The target was a monooxygenase.

Target sequence: MHIQVINFGINVSQKDFVAEAEGVAPVFATMPGLIGKYWLGDEENGIYGGVYIWENKEACEAYKSGEVFSAVMTGMGFVDPTSKDFGVIESLTAMTT

Starting minibinder sequence: SRNLNPAQEKRYRRIFKKAGKTLDKALKKNAKKKKGKLSKKEDKQLKKEIKEFAKLVRQLEALGESPFVVVLRVEARELIADQ

Modelled complex:
Amino acid sequence: MHIQVINFGINVSQKDFVAEAEGVAPVFATMPGLIGKYWLGDEENGIYGGVYIWENKEACEAYKSGEVFSAVMTGMGFVDPTSKDFGVIESLTAMTT
Amino acid sequence: SRNLNPAQEKRYRRIFKKAGKTLDKALKKNAKKKKGKLSKKEDKQLKKEIKEFAKLVRQLEALGESPFVVVLRVEARELIADQ
């Protein structure tokens, strides 16, 4: 299991962001090696993003080398995008799952 | 923000919604095809859906660029390449 956190600001309303995000959500629903994605929003602070649950590091790295990730991180319209990803500390995680 | 008047913004939203629905159908069928489980009738429908989706993406690109429009363009290219 490998976890990725992406954050960014937006230049549109939350309503408009959600409407567009609904159109691309199928991309992530069929994404190879993606167990799930939690879409994040904090309207008060203008911070949005996603928590990506990957099967393994290799799946995360494949995504990060692809054009979809490039569009998120270097495309127009997202403000100060960041991406951090982590392996799971399995022994500790097992104690709380 | 985009440089669209209110009528163009409404059209953009309508096309984007239709693109997302068409993409969802195409991606589900394409996944089934990769598993060897897509019928000939379903494959014909998939090809129609990919053509419709690519057309909708071109209409969105003509109205304006966003990170999500770029994602849709990538997916159109990948769906076409998978055929």
């Amino acid at each position: 299991m490998h976890i990725q956190v992406i954050n960014f600001g937006i230049n549109v309303s939350q309503k408009d962001f959600v409407a567009e995000a609904e159109g691309v959500a199928p991309v992530f629903a069929t994404m190879p090696g993606l167990i799930g994605k939690y879409w994040l929003g904090d309207e008060e602070n203008g911070i949005y993003g996603g928590v990506y649950i990957w099967e393994n590091k290799e799946a995360c790295e494949a995504y990060k080398s692809g054009e979809v990730f490039s569009a998120v991180m270097t495309g127009m319209g997202f403000v100060d995008p960041t991406s951090k990803d982590f392996g799971v500390i399995e022994s500790l995680t097992a104690m709380t799952t | 923000s985009r440089n669209l008047n209110p009528a163009q913004e409404k059209r953009y939203r309508r096309i984007f919604k239709k693109a997302g629905k068409t993409l969802d159908k195409a991606l589900k069928k394409n996944a089934k095809k990769k598993k060897g489980k897509l019928s000939k009738k379903e494959d014909k429908q998939l090809k129609k859906e990919i053509k419709e989706f690519a057309k909708l993406v071109r209409q969105l690109e003509a109205l304006g660029e966003s990170p999500f429009v770029v994602v849709l363009r990538v997916e159109a290219r990948e769906l076409i390449a998978d055929q």

All structures and outcomes below were computed rather than measured, and they remain plausible but untested predictions.

Round 1 made the binder mutation P67L, which left predicted affinity about the same. In helix 3, the proline had rested against target loop residues M76, G77 and F78. Leucine kept G77 and F78, exchanged M76 for the target's V12 and F17, and made a backbone hydrogen bond to target E20. The change appeared to trade one set of nonpolar contacts for another of similar worth, and the starting design remained the running best.

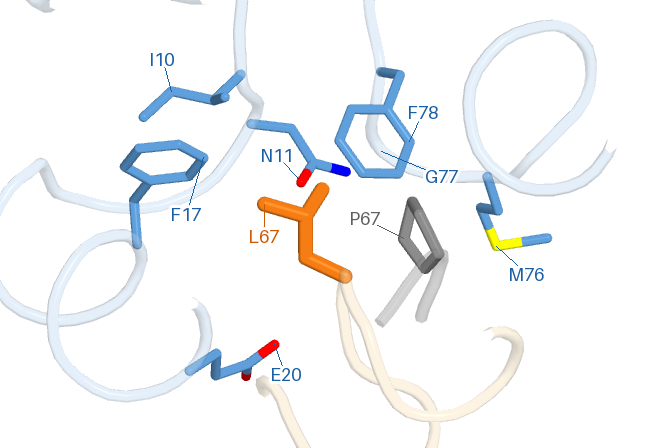
Binder mutation P67L near target F17, E20, M76, G77 and F78, with the old side chain gray, the new one orange and the target's residues blue. Here and below, any dashes link polar atoms that lie close in one sampled model; the discussion ignores those that don't recur across predictions.

In round 2, Y12K/F16K brought a large predicted loss. Both aromatic residues of binder helix 1 had lain against target E20, and F16 also met target G23. The new K16 formed a salt bridge with E20, but K12 hardly reached it. The binder also lost the links from R2 and S66 to target E20, and the salt bridge from R13 to target D16. Lysine might seem a natural partner for this acidic patch, yet its charge apparently could not make up for what was displaced. Neither mutation was tested alone, and neither was kept.

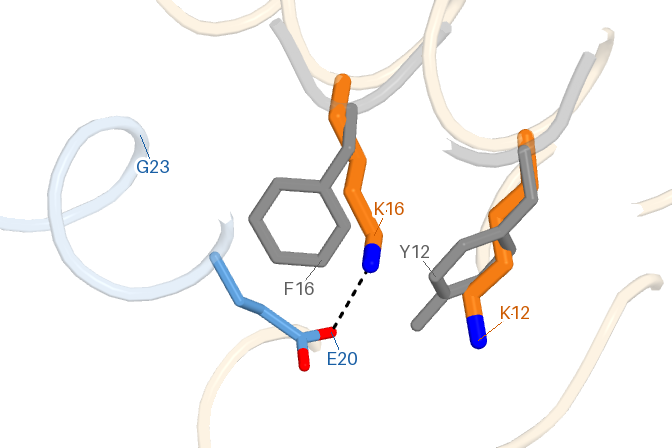
Binder mutations Y12K/F16K beside target E20 and G23.

S66V, in round 3, gave a poorer predicted binder. The serine, in the loop before helix 3, had formed a hydrogen bond with target E20. Valine has no hydroxyl to offer and only grazed target M76. The missing bond may have contributed, or a branched side chain may have suited the loop less well. Serine was retained.

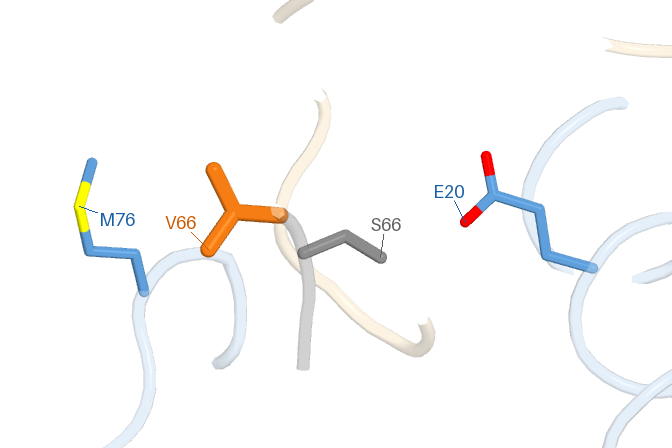
Binder mutation S66V with target E20 and M76.

Round 4 introduced E9Y/G20Y into helix 1, and the modelled interface deteriorated sharply. Binder E9 had sat near the like charge of target D16, whereas Y9 lay against target V12 and D16 and formed a hydrogen bond to target E20. At binder position 20, a glycine that had skimmed target G23 and P26 became a tyrosine pressed against G23. Although helix 3 gained some contacts, binder F16 lost target G23, and binder D24 and L27 both lost target P26. A ring in place of glycine may have propped helix 1 away from the target, though the pairing left the cause uncertain. Both mutations were dropped.

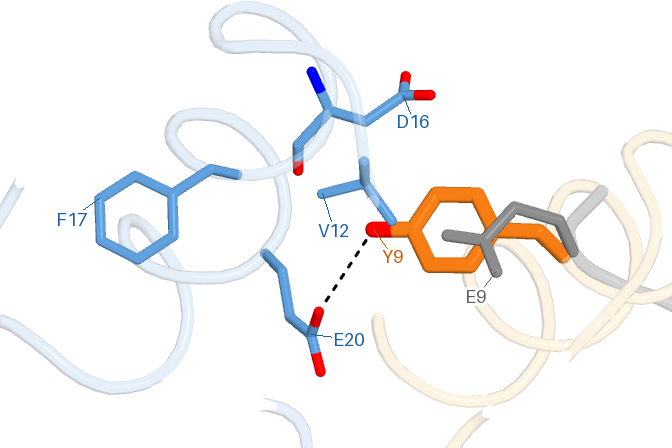
Binder mutation E9Y near target V12, D16, F17 and E20, with the old binder laid onto the new pose.

With V71Y in round 5, predicted affinity fell steeply. This valine of helix 3 had nestled among target V24, V27 and V68. Tyrosine kept V24 and V68, gave up V27, and extended to the target's F28 and V72. Reaching more residues did not mean a better fit: the likely difficulty was accommodating a large ring and its hydroxyl in a nonpolar site suited to a small side chain. The running best was unchanged.

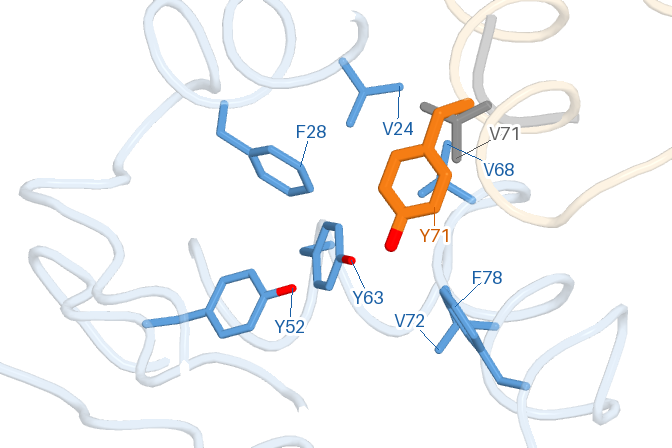
Binder mutation V71Y among target V24, F28, V68 and V72.

Round 6 tested E9L/F68R, a much poorer predicted binder that was set aside. Binder F68, in helix 3, had occupied a largely hydrophobic pocket lined by target F17, E20, A21, V24 and F78. The variant could not be placed reliably on the target, so its contacts were unknown. Burying a charged arginine would be expected to cost a great deal, although an effect of replacing binder E9, near target D16, could not be excluded.

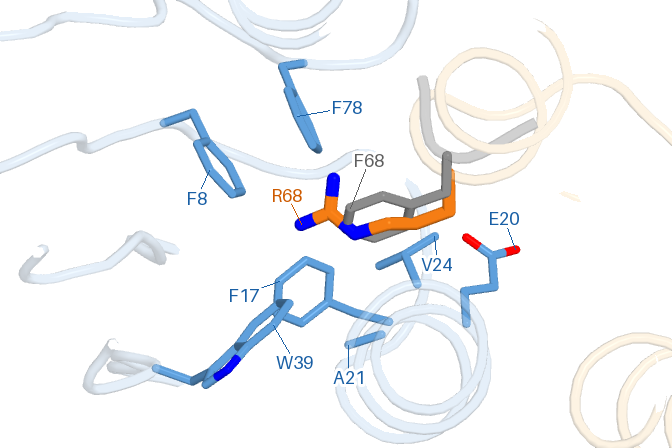
Binder mutation F68R with target F17, E20, A21, V24, W39 and F78.

Round 7 made F68I alone, and the result was a large predicted loss. No dependable pose emerged for the complex. Isoleucine is hydrophobic, but it is shorter than phenylalanine and branches close to the backbone. Because nothing else had changed, the result suggested that nonpolar character was not enough, and that the pocket between target F17, V24 and F78 called for the reach and flat shape of the phenyl ring. The binder kept F68.

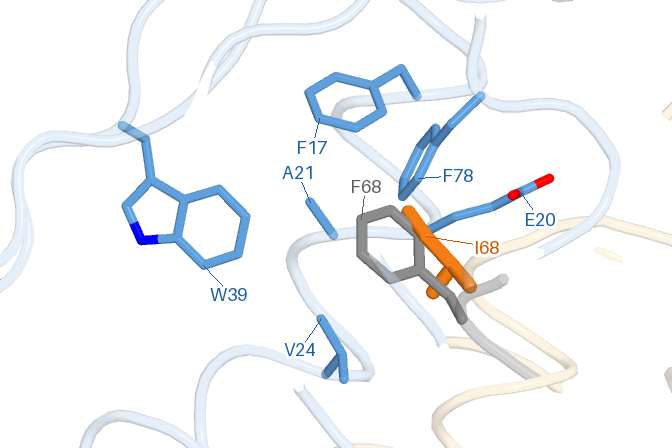
Binder mutation F68I with target F17, E20, A21, V24, W39 and F78.

Predicted affinity fell far below the running best with L27T/F68K in round 8. Binder L27 in helix 1 had touched target P26, and the pair shortened that side chain while putting a charge in place of the pocket-filling ring. The position of the resulting binder was too uncertain for contacts to be read. Loss of the ring was the likelier cause, given round 7, but the threonine's share was unknown. Neither mutation was carried forward.

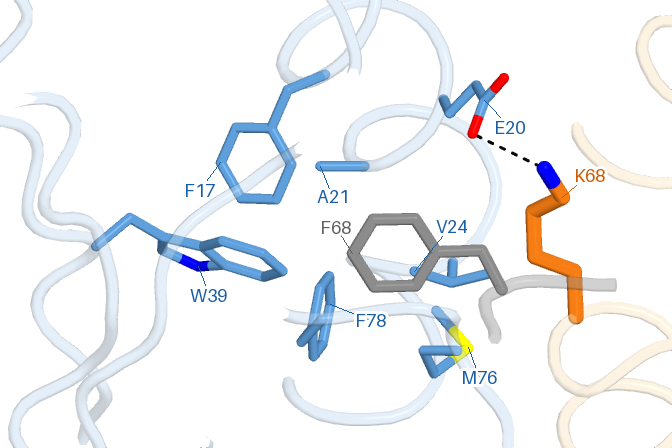
Binder mutation F68K near target F17, E20, V24, W39, M76 and F78.

Round 9 combined F16Y/E65F, and the modelled interface deteriorated greatly. Tyrosine at binder position 16 met target E20 and G23, just as phenylalanine had. In the binder's loop, F65 settled against target M76, which the glutamate had only brushed, while binder Y12 lost contact with target E20. These modest changes did not explain so large an effect. The pair was discarded.

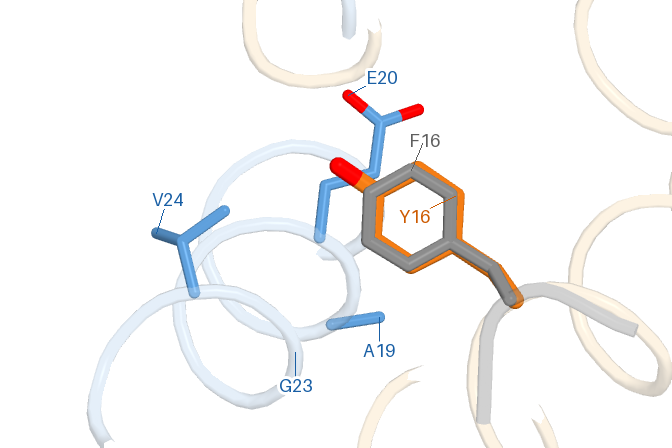
Binder mutation F16Y beside target A19, E20, G23 and V24.

In round 10, P67M/F68Y produced a far poorer predicted binder. The original neighbours in helix 3 had together covered the target's M76 to F78 loop and the adjoining pocket, but the variant had no trustworthy pose. The pocket may have had no place for a tyrosine hydroxyl, or methionine may have disturbed the start of the helix, and the two effects could not be separated. The starting design was still the running best.

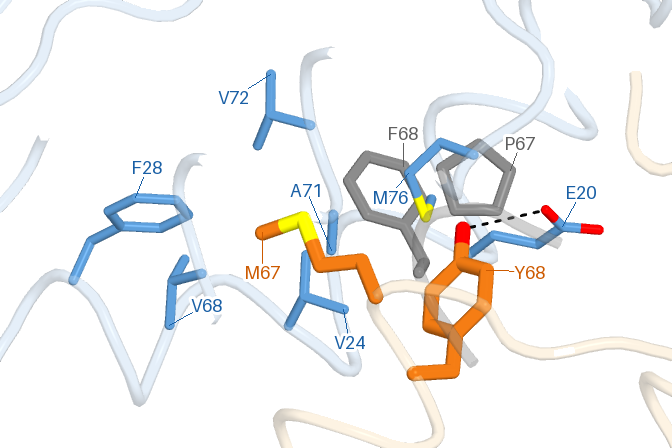
Binder mutations P67M/F68Y with target E20, V24, F28, V68, A71, V72 and M76.

Round 11 made L23V in helix 1, and predicted affinity rose. Leucine had made only glancing contact with target G23 and V27, and valine was similarly peripheral, skimming those residues and P26. The clearer changes lay elsewhere. Binder L27 reached target T30, and binder P67 gained target A71 and V72 while leaving G77. The smaller side chain may have let both helices settle differently against the target. The hydrogen bond from binder S66 to target E20 disappeared, so that bond was evidently dispensable here. The L23V variant became the running best.

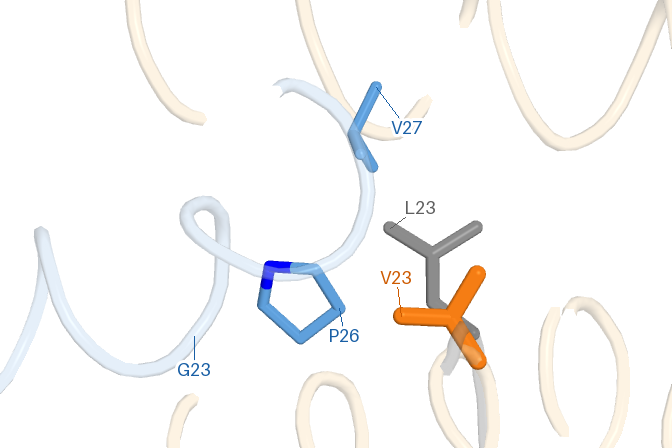
Binder mutation L23V near target G23, P26 and V27.

On that background, round 12 added L27F/F68I and gave a large predicted loss. Binder L27 had touched target P26, V27 and T30, but phenylalanine kept only V27. Binder I68 still met target F17, E20, A21 and V24, yet fell short of W39 and F78, which F68 reached in the running best. The pose shifted, and binder F16 and D24 lost contacts along the same target helix. This agreed with isoleucine underfilling the pocket, although L27F may have added to the cost. Both were dropped.

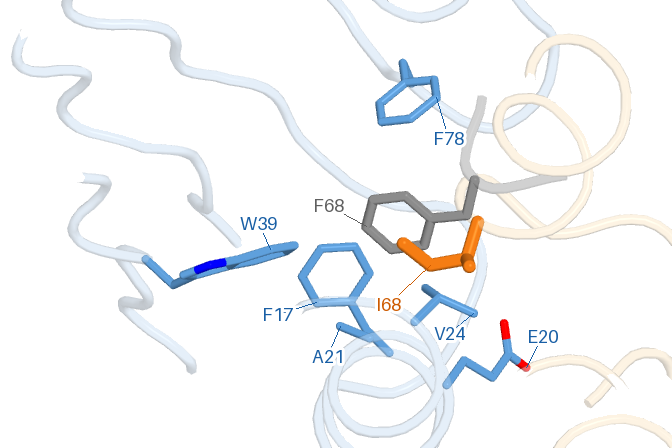
Binder mutation F68I, from the L27F/F68I pair, among target F17, E20, A21, V24, W39 and F78.

The modelled interface deteriorated severely with F68W/E75W in round 13. In the pocket, binder W68 gained target F28 and lost A21. Farther along helix 3, binder W75 kept the glutamate's contact with target V27 and spread onto T30, M31 and P32. The broader contacts did not account for the outcome. Tryptophan may have crowded the pocket, or the bulk at position 75 may have been unfavorable. The running best still carried L23V alone.

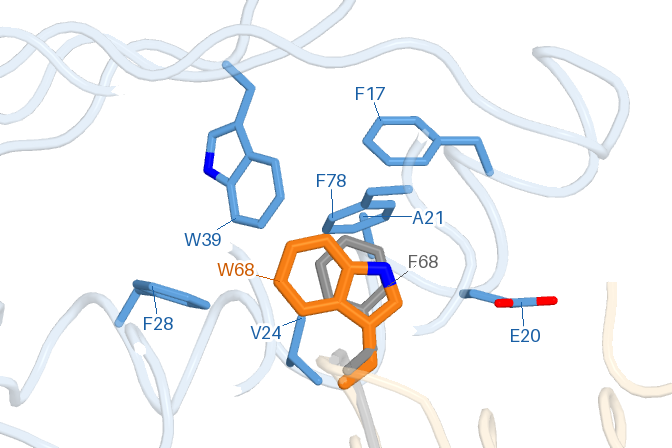
Binder mutation F68W with target F17, E20, A21, V24, F28, W39 and F78.

Round 14 changed adjacent residues of helix 3 with V71T/L72F, giving a better predicted binder. Threonine, close to valine in size and shape, stayed against target V24, V27 and V68 but no longer met F28. Phenylalanine at binder position 72 kept the leucine's contact with target V24 and added G23, while binder F16 lost G23 and binder L27 lost target T30. A glycine leaves a helix surface open for a flat ring to cover, which may explain the gain, but neither mutation could be credited separately. Both joined L23V in the running best.

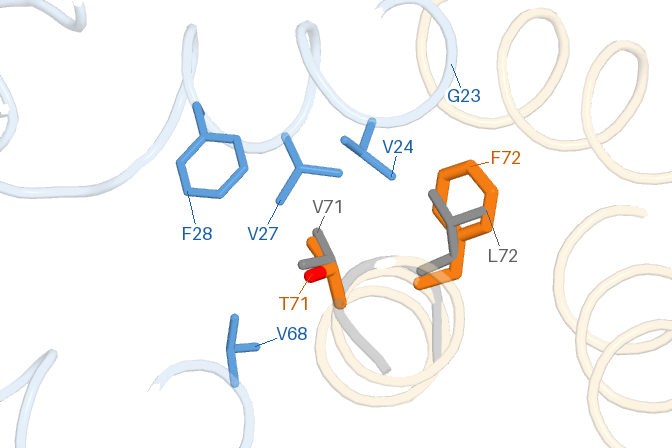
Binder mutations V71T/L72F beside target G23, V24, V27, F28 and V68.

R77K, in round 15, left the modelled interface about as good as before. The arginine in helix 3 had formed a salt bridge with target E67, and lysine did likewise. A positive charge on a long side chain therefore seemed sufficient, whichever group carried it. The running best kept its arginine.

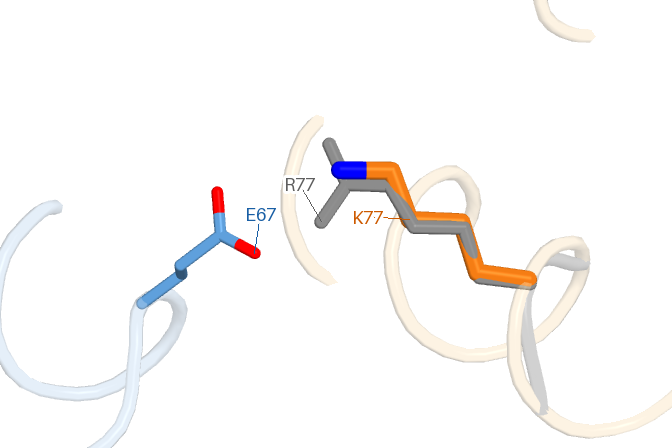
Binder mutation R77K and target E67.

Round 16 tried R13L/F16V in helix 1, and predicted affinity held roughly steady. Binder R13 by then made only faint contact with target D16, whereas leucine lay against both D16 and E20. Binder V16 kept target E20 but lost the phenylalanine's contact with target V24. Elsewhere, binder L27 moved from target P26 and V27 to T30, and binder T71 gained target F28. Gains and losses may have cancelled, and a ring at position 16 was not essential in this setting. The pair was not adopted.

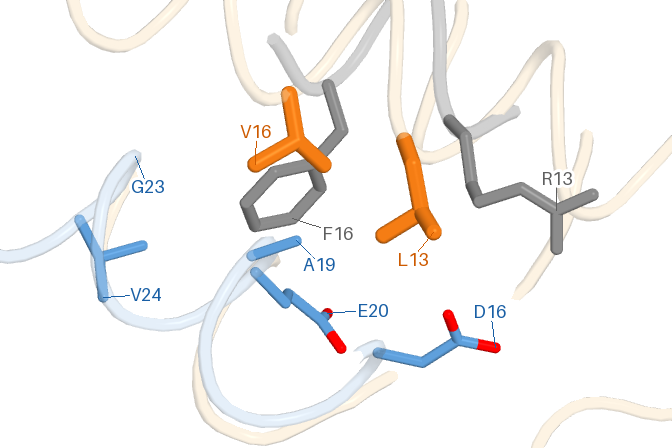
Binder mutations R13L/F16V near target D16, A19, E20, G23 and V24.

A large predicted loss followed F16R/E65F in round 17. Binder R16 formed a salt bridge with target E20 and touched A19, but gave up target V24. Binder F65 lay against target M76, as the glutamate had, and binder V70 lost target V68. As in round 2, a new salt bridge from position 16 accompanied a much poorer prediction. However, E65F had also been present in round 9, so either mutation could have been responsible. Neither was kept.

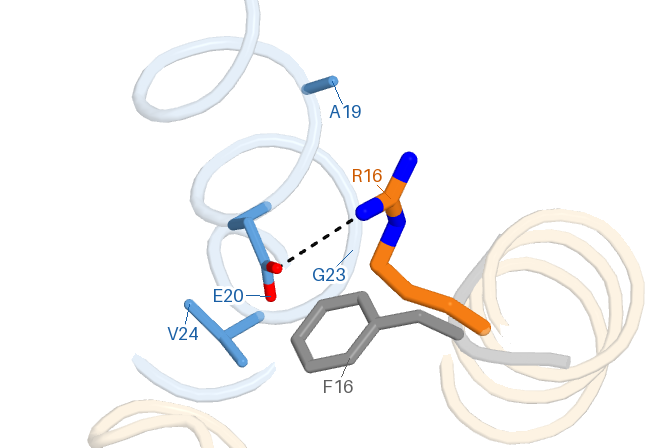
Binder mutation F16R beside target A19, E20, G23 and V24.

In round 18, P67M was made alone, and predicted affinity fell. The binder's proline had been seated against target A71, V72, M76 and F78. Methionine kept only F78 of these and turned toward target F17 and G77, while binder F68 lost target W39. Leucine had been tolerated here in the starting design, so proline was not indispensable. The longer, more flexible methionine may have fitted less well, or the proline's newer contacts may have made it costlier to replace. Proline was retained.

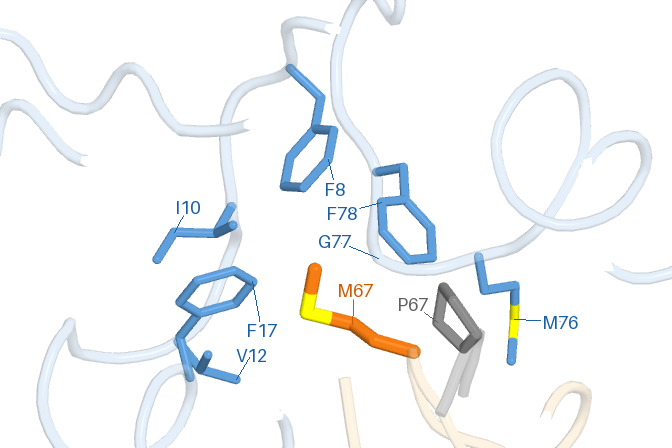
Binder mutation P67M near target V12, F17, M76, G77 and F78, with the old binder laid onto the new pose.

The best design overall carried L23V/V71T/L72F. It was a far better predicted binder than the starting design, and its interface was modelled with confidence.

Final sequence: SRNLNPAQEKRYRRIFKKAGKTVDKALKKNAKKKKGKLSKKEDKQLKKEIKEFAKLVRQLEALGESPFVVTFRVEARELIADQ

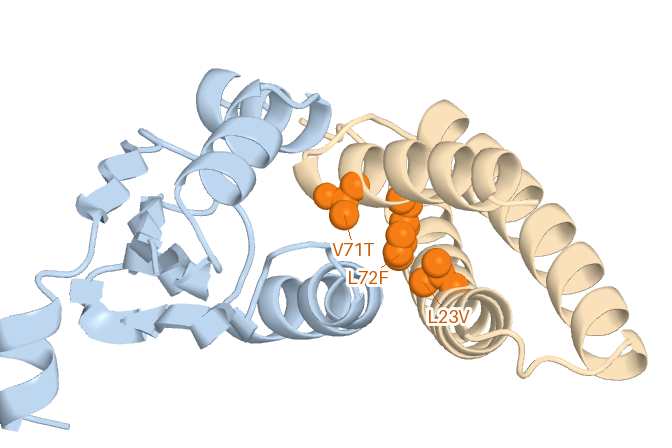
The whole final complex, with the target pale blue, the binder pale orange and the side chains changed by L23V/V71T/L72F as orange spheres.

For this target, the predictions favored a binder anchored by phenylalanine at position 68, in the pocket formed by target F17, E20, A21, V24, W39 and F78. Every variant that replaced it fared much worse, although only isoleucine was tested alone. Around that anchor, they favored proline at binder position 67 against target A71, V72, M76 and F78, and a small branched residue at 71 against target V24, V27 and V68. Threonine there did best in combination with phenylalanine at 72, which covered target G23 and V24. Binder V70 and V74 extended the contact to target V68, while binder R73 and R77 paired with target E67, lysine serving about equally at 77.

On helix 1, the predictions favored valine over leucine at position 23, in a design where binder Y12 and a nonpolar residue at 16 lay against target E20, and binder D24 and L27 lay against target P26. They argued against tyrosine at 71, valine at 66 and methionine at 67. Less certainly, because the evidence came from paired mutations, they also argued against positive charges at 12 and 16 and large aromatic residues at 9, 20, 65 and 75. Overall, they favored side chains matched in size and shape to their sites over those that simply touched more of the target.